# An antibody Fv against a Phycisphaerales DNA-binding protein

The surface covered by this Fv was largely helical, with a short loop between two of its helices. It combined exposed backbone groups, a patch of aromatic and methionine side chains, and scattered charges. The target was a DNA-binding protein from Phycisphaerales, possibly a single domain of it. All structures and binding outcomes described here were computed, and none was tested by experiment.

Target sequence: MSSTSLGGPIPAESFARQVAEQALAEFLRRGVISPEFLDTSSAATYLGMSRQWLEIARHKGEGPPYTKLSDAKGGAVRYRRSDLDAFMAERRVGGARR

Starting Fv: VH: QVQLVESGGGLVQPGGSLRLSCAASGLPISELVLNWVRQAPGKGLEWVSVITLGGYTFYADSVKGRFTISRHNSKNTLYLEMNSLRPEDTAVYYCARSDSDKGGGMDVWGQGTTVTVSS VL: DIQLTQSPSSLSASVGDRVTITCQASQDIRKFLNWYQQKPGKAPKLLIYDASTLHTGVPSRFSASGSGTDFTFTISSLQPEDIATYYCQHSFKFPGDGYTFGGGTKVEIK

Predicted starting complex, target first:
């Protein structure tokens, strides 16, 4: 329930962002938003890559699909687990498919 | 605080098999990216294998088809099953956690377990 | 695959000296390079990641820089406890395609 702490002054647009972030946190706590969604750090860990690698891939239009949580530049993103699995499947070599 | 402890090393003849264990504590092993890294006597570090959080596995070319990395979540233990062992597999074997927030750097290491492959 | 070539393979220096080690990648790896210290008989220790970021608790006499193919690791004032072998390691490709170490640089005190 600590989703409201943004620090600093709270102008109108910061208040709206704070409210949106609280709503997302509440949805995640209740399981309304699928546990399959991962932040950038967790998605990188899922793939075995650094967070910085995945951030640069996103900037260059490479790497797995993602969802922006807001339209703000530099806003938080989420990766769907199934999209991470599809990304890895496309890159597999050896074994049955690599 | 994550801690890693390797075991299972020993002396084995060429062509033999051995299974190494790496016991993890401080976090569930299913939340970690874990590597095996080896070091032959007097030589440098050689990455061997990794299992990612998503369960994806990768191997160095030198061990593909002979080594299998796996984990057992309820035992919180990482394994390296080594088959068709060769004298050049002689090394200290470390398990190590990669941290995605630290460049994928291996920031937690065990103390290693020694494998000797000799006639 | 990406090859990492460290230079020199060994060096001797006096306490207080500036020590420089280089790591050259066979292809552009941007800033995806990490540095490790391994003291005799011990496991390696992460010192620097993403080419230049000091890991928590690492003394400020250690630094590194570079991008692309040429990377440099520096000890500004060598201390007796810095006797170790230093390794670079890249994280540019997926683990199976690119998690390799350089050959190492052994640092000794004259």
């Amino acid at each position: 329930m600590s989703s409201t702490s943004l620090g600093g002054p709270i102008p109108a647009e910061s208040f709206a962002r704070q409210v949106a972030e609280q709503a997302l946190a509440e949805f995640l706590r209740r399981g309304v938003i699928s546990p399959e969604f991962l932040d950038t750090s967790s998605a990188a860990t899922y793939l075995g890559m650094s967070r910085q690698w995945l951030e640069i891939a996103r900037h260059k239009g490479e790497g797995p699909p993602y969802t922006k949580l807001s339209d703000a530049k530099g806003g938080a993103v989420r990766y769907r687990r199934s999209d991470l699995d599809a990304f890895m499947a496309e890159r597999r070599v050896g074994g049955a498919r690599r | 605080q994550v801690q890693l402890v390797e075991s299972g090393g020993g002396l084995v003849q060429p062509g033999g098999s051995l299974r190494l264990s790496c016991a993890a504590s401080g976090l569930p092993i299913s939340e970690l990216v874990l590597n095996w890294v080896r070091q032959a006597p007097g030589k440098g570090l050689e990455w061997v294998s990794v299992i990612t959080l998503g369960g994806y596995t990768f191997y160095a070319d030198s061990v593909k088809g002979r080594f299998t990395i796996s984990r057992h979540n309820s035992k919180n233990t990482l394994y390296l099953e080594m088959n068709s062992l060769r004298p050049e597999d002689t090394a200290v074997y470390y398990c190590a956690r990669s941290d995605s927030d630290k460049g994928g750097g291996m920031d937690v290491w065990g103390q290693g377990t020694t494998v000797t492959v000799s006639s | 695959d990406i090859q990492l070539t460290q230079s020199p393979s060994s060096l001797s220096a006096s306490v207080g000296d500036r020590v420089t080690i280089t790591c050259q990648a066979s292809q552009d790896i941007r800033k995806f390079l990490n540095w490790y210290q391994q003291k005799p008989g011990k496991a390696p220790k992460l010192l620097i990641y993403d080419a230049s970021t000091l890991h928590t608790g690492v003394p400020s006499r250690f630094s590194a820089s570079g991008s692309g193919t040429d990377f440099t690791f520096t000890i500004s004032s060598l201390q007796p406890e810095d006797i170790a072998t230093y390794y670079c390691q890249h994280s540019f490709k997926f683990p199976g395609d690119g998690y390799t170490f350089g050959g190492g640089t052994k640092v000794e005190i004259k």

The prefixes H: and L: mark the binder's heavy and light chains, numbered sequentially along each chain. Unprefixed residues belong to the target. At each step, a script introduced substitutions into the parent, the best design up to that point.

## The aromatic contacts around Met88 and Trp53

Step 1 paired H:p.Tyr56Phe in CDR-H2 with L:p.Phe32Leu in CDR-L1 and was predicted to be tolerated, with little change in affinity. H:Tyr56 had hydrogen-bonded to Asp85 and rested against Met88. Phenylalanine, lacking the hydroxyl, gave up that bond but lay against both Tyr46 and Met88. L:Leu32 covered Gln52, Trp53 and Ile56 just as L:Phe32 had. Both sites appeared to accept another sizeable hydrophobic residue, but the parent was retained.

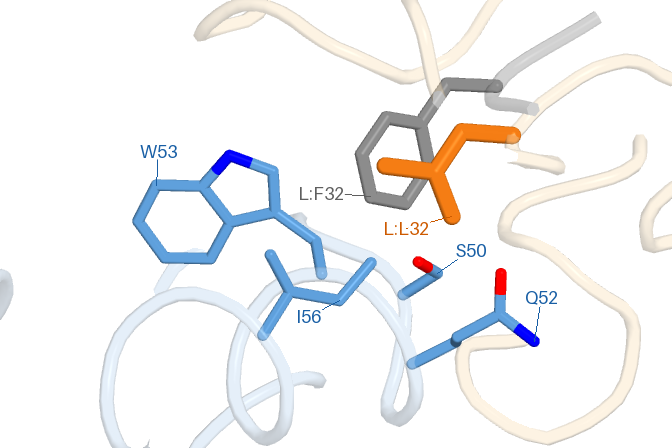
L:p.Phe32Leu beside Gln52, Trp53 and Ile56, with the old side chain in gray, the new one in orange and target residues in blue. The close-ups each come from a single predicted structure, whose polar contacts are dashed; a bond that most other predictions lack is treated as absent in the text.

In step 2, the CDR-L3 substitutions L:p.Phe94Ile and L:p.Asp97Thr were predicted to be harmless but brought no gain. L:Phe94 had reached Met49, Trp53, Phe87, Met88 and Arg91. The smaller isoleucine kept only Met49, Trp53 and Met88, and the binding pose shifted. Neither residue at L:97 touched the target consistently. The ring at L:94 therefore seemed dispensable despite its broad reach. The parent stayed the same.

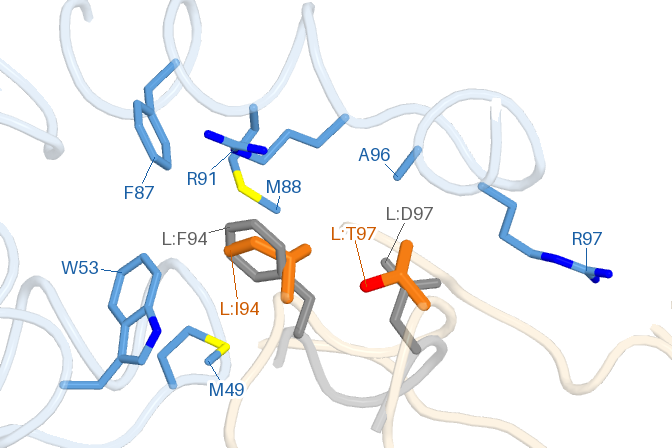
L:p.Phe94Ile and L:p.Asp97Thr, shown with Met49, Trp53, Phe87, Met88 and Arg91.

## The heavy-chain loops along Ser41 to Arg51

Step 3 combined H:p.Leu53Val and H:p.Tyr56Phe in CDR-H2, H:p.Ser100Ala in CDR-H3 and L:p.Lys93Asn in CDR-L3, and predicted affinity was higher. H:Val53 stayed against Thr45 and Tyr46, although the backbone hydrogen bond that leucine had made to Thr45 was absent from this model. H:Phe56 again traded the Asp85 bond for contact with Tyr46. H:Ala100 lost the serine's hydrogen bonds to Ser41 and Thr45, while keeping its fit against Ala44, Thr45 and Ser50 and its backbone bond to Arg51. L:Asn93, like the lysine, only grazed Met49.

These contacts did not explain the gain, and no single substitution could be credited. All four were carried forward in the new parent.

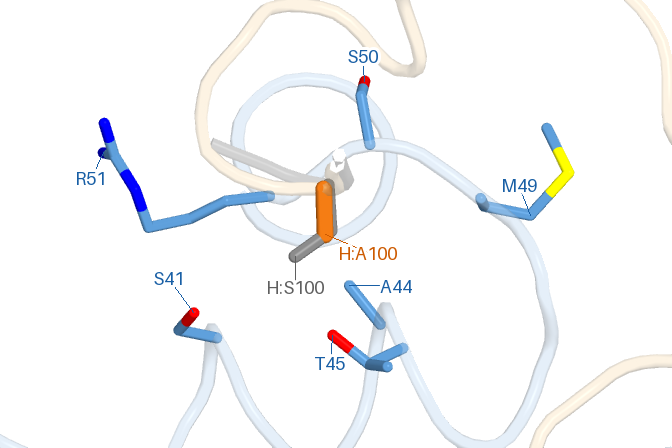
H:p.Ser100Ala with Ser41, Ala44, Thr45, Ser50 and Arg51.

Step 4 introduced H:p.Val53Leu, H:p.Gly54Asp, H:p.Ala100Gly and L:p.Asp97Ser, a set predicted to be severely damaging. No reliable binding pose emerged, so new contacts could not be assigned. In the parent, H:Gly54 had bonded backbone to backbone with Tyr46, a close approach that an aspartate might obstruct. Glycine at H:100 removed the methyl group facing Ala44, Thr45 and Ser50 and may have loosened the loop. These were the likelier causes, since H:Leu53 had served in the starting design and L:Asp97 had no stable contact. The variant was discarded.

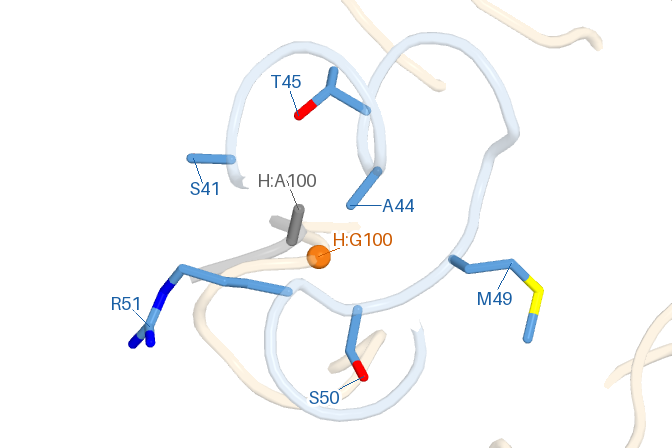
H:p.Ala100Gly, overlaid on the parent's pose, with Ala44, Thr45, Ser50 and Arg51.

## The light-chain face and the neighbouring CDR-H2 contacts

Step 5, with L:p.Arg30Asp in CDR-L1 and L:p.Phe94Glu in CDR-L3, gave a variant predicted to bind more tightly. L:Arg30 had placed a positive charge near Lys60, whereas aspartate formed a salt bridge with it. L:Glu94 gave up the phenylalanine's extensive packing and merely brushed Met49 and Trp53. Its neighbours gained contacts: L:Phe92 met Met49, the L:Asn93 backbone hydrogen-bonded to Trp53, and L:Pro95 settled against Trp53.

Relief of charge repulsion and a reseated CDR-L3 were both plausible contributors, though their effects were not separated. This variant became the parent.

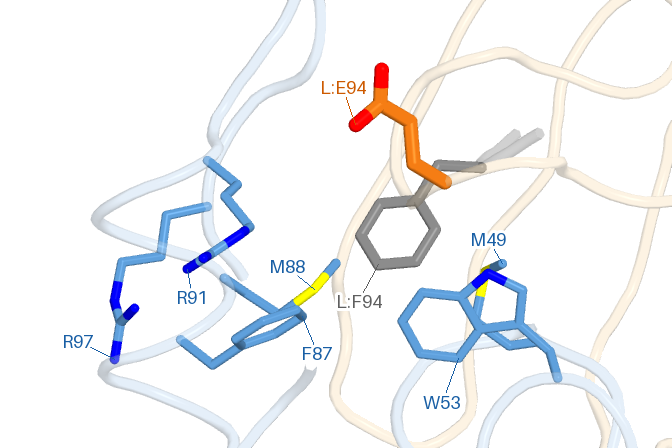
L:p.Phe94Glu with Met49, Trp53, Phe87, Met88 and Arg91.

In step 6, H:p.Gly54Pro together with L:p.Phe32Leu was expected to hurt binding. Proline has no backbone NH, and H:Pro54 touched Tyr46 without the glycine's hydrogen bond. Nearby, H:Thr52 lost its own bond to the Tyr46 backbone and its contacts with Leu47 and Gly48. L:Leu32 preserved the packing on Gln52, Trp53 and Ile56, and the L:Phe92 backbone gained a bond to Trp53. Because the leucine had been tolerated in step 1, disruption of CDR-H2 by proline was the more probable cause. Neither substitution was kept.

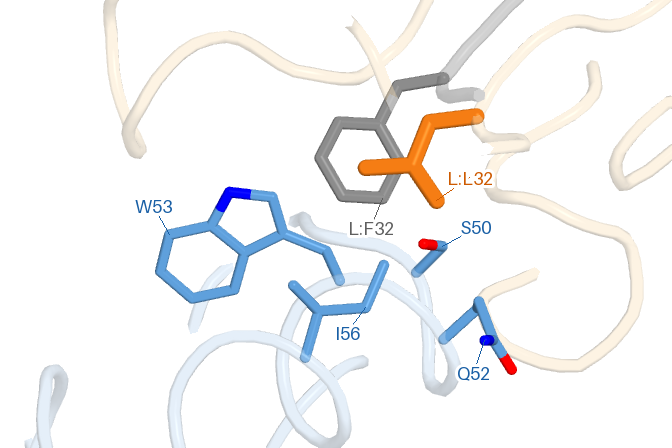
L:p.Phe32Leu with Ser50, Gln52, Trp53 and Ile56.

Predicted affinity was far lower in step 7, which brought together H:p.Phe56Val, H:p.Asp101Glu, L:p.Phe32Tyr and L:p.Tyr99Leu. The variant could not be placed on the target with confidence and was dropped. Valine removed the ring that had lain against Tyr46 and Met88. Glutamate lengthened the CDR-H3 side chain that had hydrogen-bonded to Ser41 and formed a salt bridge with Arg51. Tyrosine added a hydroxyl to the ring facing Gln52, Trp53 and Ile56, and leucine at L:99, in CDR-L3, could not reproduce the tyrosine's hydrogen bond to the Gly48 backbone. Any of these might have contributed.

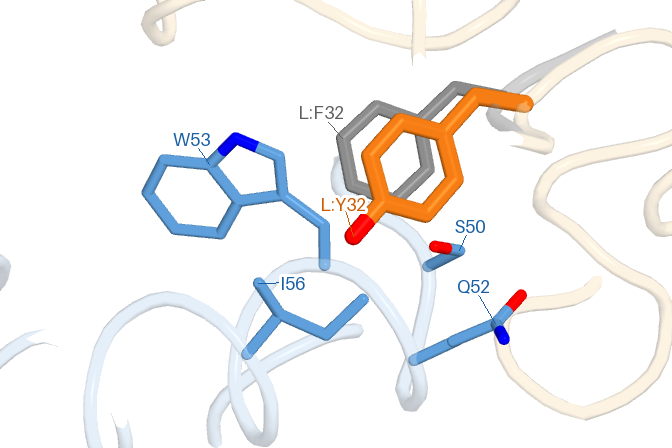
L:p.Phe32Tyr with Gln52, Trp53 and Ile56.

## The polar contacts of the heavy chain and the CDR-L3 loop

Step 8 restored two starting residues through H:p.Phe56Tyr and H:p.Ala100Ser, and predicted affinity was essentially unchanged. H:Tyr56 exchanged contact with Tyr46 for the Asp85 hydrogen bond and lay against Met88 and Arg98. H:Ser100 kept the alanine's contacts and regained bonds to Ser41 and Thr45. The extra hydrogen bonds brought no net benefit, perhaps because burying a hydroxyl also costs its interactions with water. The parent was not replaced.

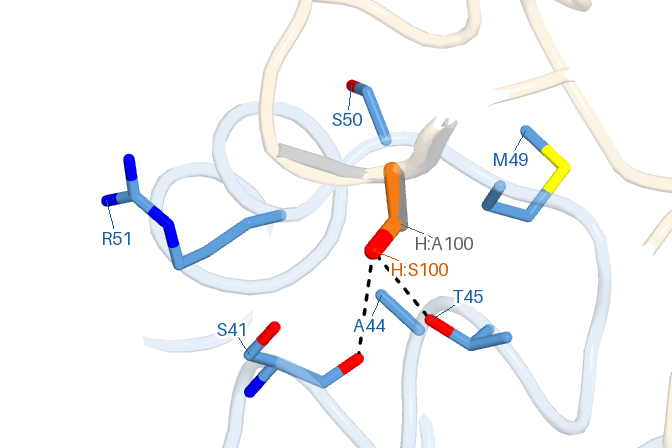
H:p.Ala100Ser with Ser41, Ala44, Thr45, Ser50 and Arg51.

The pair tested in step 9, H:p.Asp101Thr and L:p.Asn93Tyr, was predicted to be very harmful. No dependable complex was obtained. Threonine lacked the charge with which H:Asp101 had paired with Arg51, and might also have missed Ser41. L:Asn93 had bonded to Trp53 through its backbone, which tyrosine could do in principle, but the bulky ring may have displaced the loop. Both substitutions were rejected.

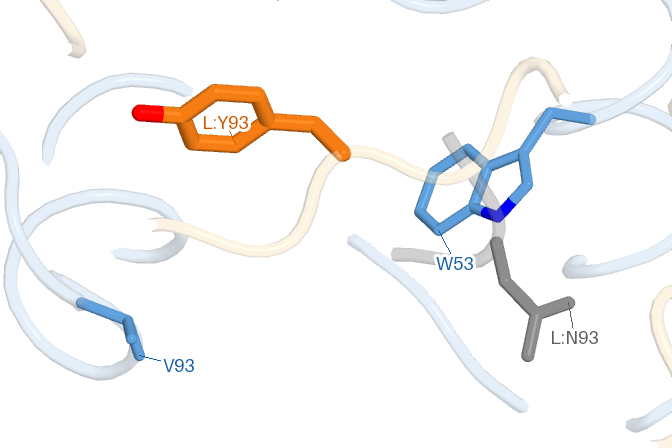
L:p.Asn93Tyr, superimposed on the parent's pose, with Trp53 and Val93.

With H:p.Asp101Ser and L:p.Glu94Tyr, the step 10 variant was predicted to bind more weakly. H:Ser101 made only marginal contact with Arg51, losing both the salt bridge and the Ser41 hydrogen bond. L:Tyr94 packed against Trp53 and Phe87, a fuller contact than the glutamate's light touch on Met49 and Trp53. The added aromatic packing apparently did not offset the loss in CDR-H3, although a cost from removing the glutamate could not be excluded. The parent stood.

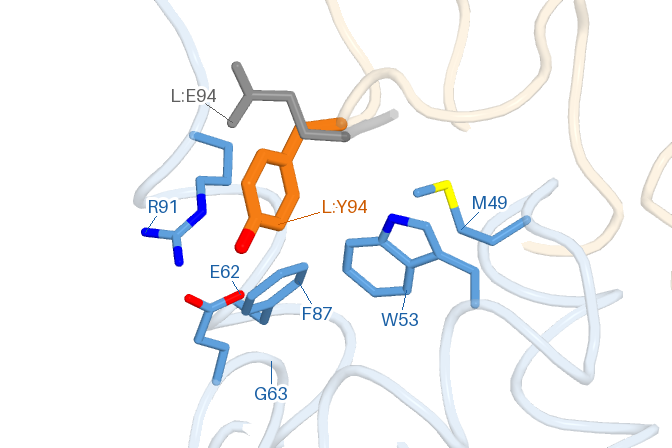
L:p.Glu94Tyr with Met49, Trp53, Phe87 and Arg91.

Step 11 applied H:p.Val53Phe and H:p.Asp101Asn and was predicted to be harmful. H:Phe53 matched the valine's contacts in this parent, namely packing on Thr45 and Tyr46 and a backbone bond to Thr45. H:Asn101 hydrogen-bonded to Ser41 and Arg51 but, being neutral, could not form the salt bridge. L:Phe92 also lost contact with Met49. Since asparagine is nearly the same shape as aspartate, the result suggested that the charge mattered, with the caveat that the larger H:53 side chain came with it. The pair was set aside.

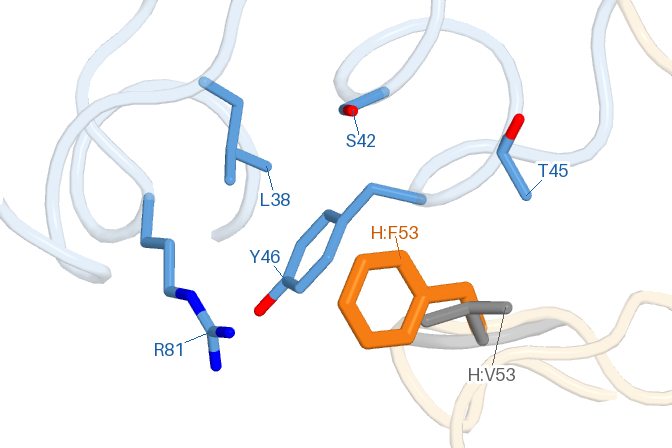
H:p.Val53Phe with Leu38, Ser42, Thr45 and Tyr46.

In step 12, H:p.Asp101Ser accompanied by L:p.Pro95Val was expected to hurt binding severely. The model yielded no trustworthy pose, and the variant was abandoned. Serine again removed the charge opposite Arg51, while L:Pro95 had nestled among Met49, Trp53, Phe87 and Met88. The same serine had accompanied a milder decline in step 10, which pointed to an additional cost from losing the proline. Its ring probably both filled the hydrophobic patch and held CDR-L3 in shape.

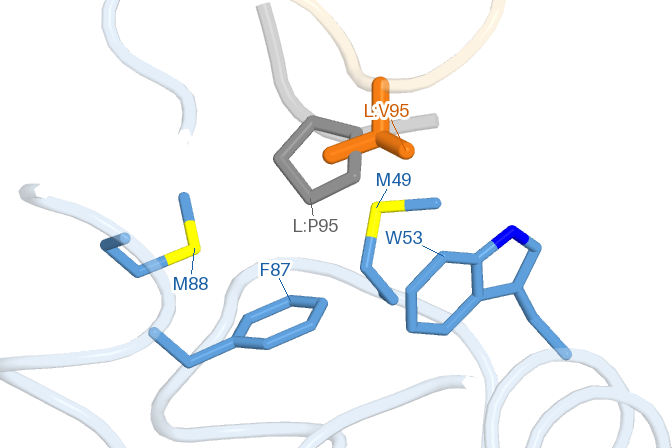
L:p.Pro95Val with Met49, Trp53, Phe87 and Met88.

## The Asp85 edge, the central loop and the Thr45 helix

Step 13 joined H:p.Phe56Tyr to L:p.Phe92Gly in CDR-L3 and was predicted to be advantageous. H:Tyr56 gave up contact with Tyr46, recovered the Asp85 hydrogen bond and stayed against Met88. L:Phe92 had leaned on Met49, whereas glycine only skimmed Met49 and Trp53. Exchanges between tyrosine and phenylalanine at H:56 had been part of neutral steps 1 and 8, so the glycine may have contributed, perhaps by letting CDR-L3 settle more easily. Neither substitution was tested alone, and both passed into the new parent.

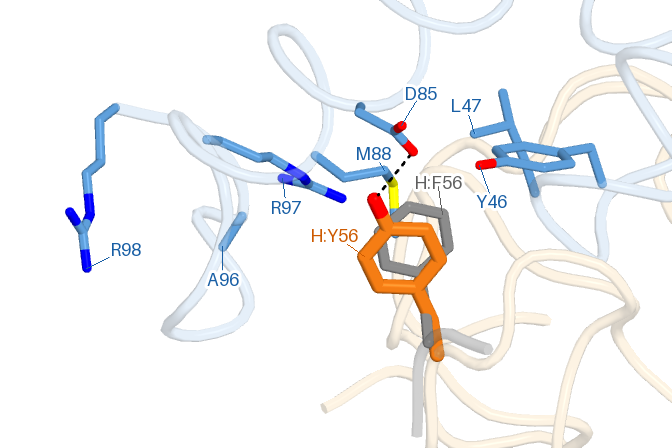
H:p.Phe56Tyr with Tyr46, Asp85 and Met88.

For step 14, H:p.Tyr56Ala with L:p.Tyr99Glu, predicted affinity was much lower. Alanine lost the Asp85 bond and scarcely reached Met88. L:Glu99 made no lasting contact, leaving the Gly48 backbone without its tyrosine partner. H:Val53 also lost its backbone bond to Thr45, suggesting that CDR-H2 had loosened. As in step 7, these two positions lost their rings together, so their individual importance remained unresolved. The parent was kept.

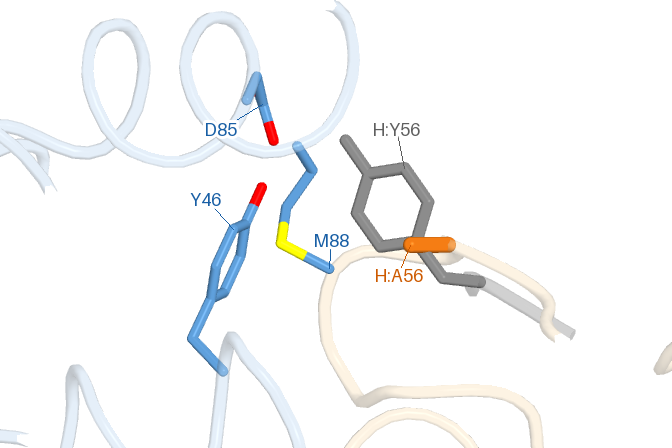
H:p.Tyr56Ala with Tyr46, Asp85 and Met88.

Step 15 combined H:p.Ala100Lys with L:p.Asp28His in CDR-L1 and was predicted to be damaging. H:Lys100 retained the backbone bond to Arg51 but lay against Ser41 and Thr45, no longer reaching Ala44 or Ser50. H:Asp101 lost its bond to Ser41, and L:Phe32 lost contact with Gln52. Neither residue at L:28 engaged the target steadily. The likeliest explanation was that a long, positive side chain fitted poorly in a small site beside Arg51. The variant was not adopted.

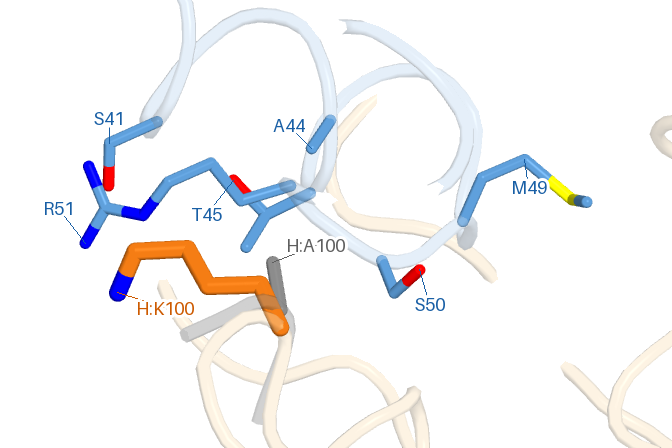
H:p.Ala100Lys with Ser41, Ala44, Thr45, Ser50 and Arg51.

## The resulting interface

The best design overall came from step 13. It was predicted to bind far more tightly than the starting Fv, and its interface was modelled with confidence. It carried H:p.Leu53Val, H:p.Ser100Ala, L:p.Arg30Asp, L:p.Phe92Gly, L:p.Lys93Asn and L:p.Phe94Glu. In this model, L:Glu94 formed a salt bridge with Arg91 and L:Asp50 touched Gln52, while the earlier bridge between L:Asp30 and Lys60 was not evident.

Best design: VH: QVQLVESGGGLVQPGGSLRLSCAASGLPISELVLNWVRQAPGKGLEWVSVITVGGYTFYADSVKGRFTISRHNSKNTLYLEMNSLRPEDTAVYYCARSDADKGGGMDVWGQGTTVTVSS VL: DIQLTQSPSSLSASVGDRVTITCQASQDIDKFLNWYQQKPGKAPKLLIYDASTLHTGVPSRFSASGSGTDFTFTISSLQPEDIATYYCQHSGNEPGDGYTFGGGTKVEIK

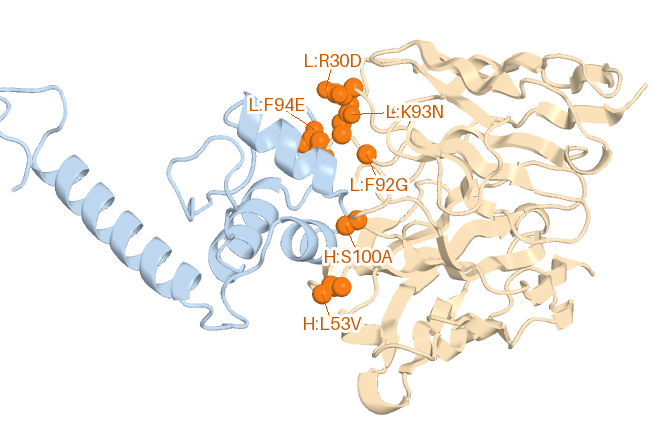
The whole complex, with the target in pale blue, the binder in pale orange and side chains that differ from the start as orange spheres.

## What the target favored

The predictions favored a binder that followed the target backbone closely from Thr45 to Arg51. H:Thr52, H:Val53, H:Gly54, H:Ala100 and L:Tyr99 supplied those hydrogen bonds, with H:Val33 packed alongside. The preferred side chains were glycine at H:54, alanine or serine at H:100, and aspartate at H:101, facing Ser41 and Arg51. Every variant that replaced this aspartate fared worse, although each carried other substitutions.

On the hydrophobic patch, the models favored tyrosine or phenylalanine at H:56, joined by H:Phe58 against Met88, and proline at L:95 among Met49, Trp53, Phe87 and Met88. Phenylalanine or leucine at L:32 suited Trp53 and Ile56. Large rings were unnecessary at L:92 and L:94, and acidic residues at L:30 and L:94 complemented Lys60 and Arg91.

The changes to avoid, as inferred from combined substitutions, were proline or aspartate at H:54, lysine or glycine at H:100, any replacement of H:Asp101 or L:Pro95, tyrosine at L:93, and the joint loss of the rings at H:56 and L:99.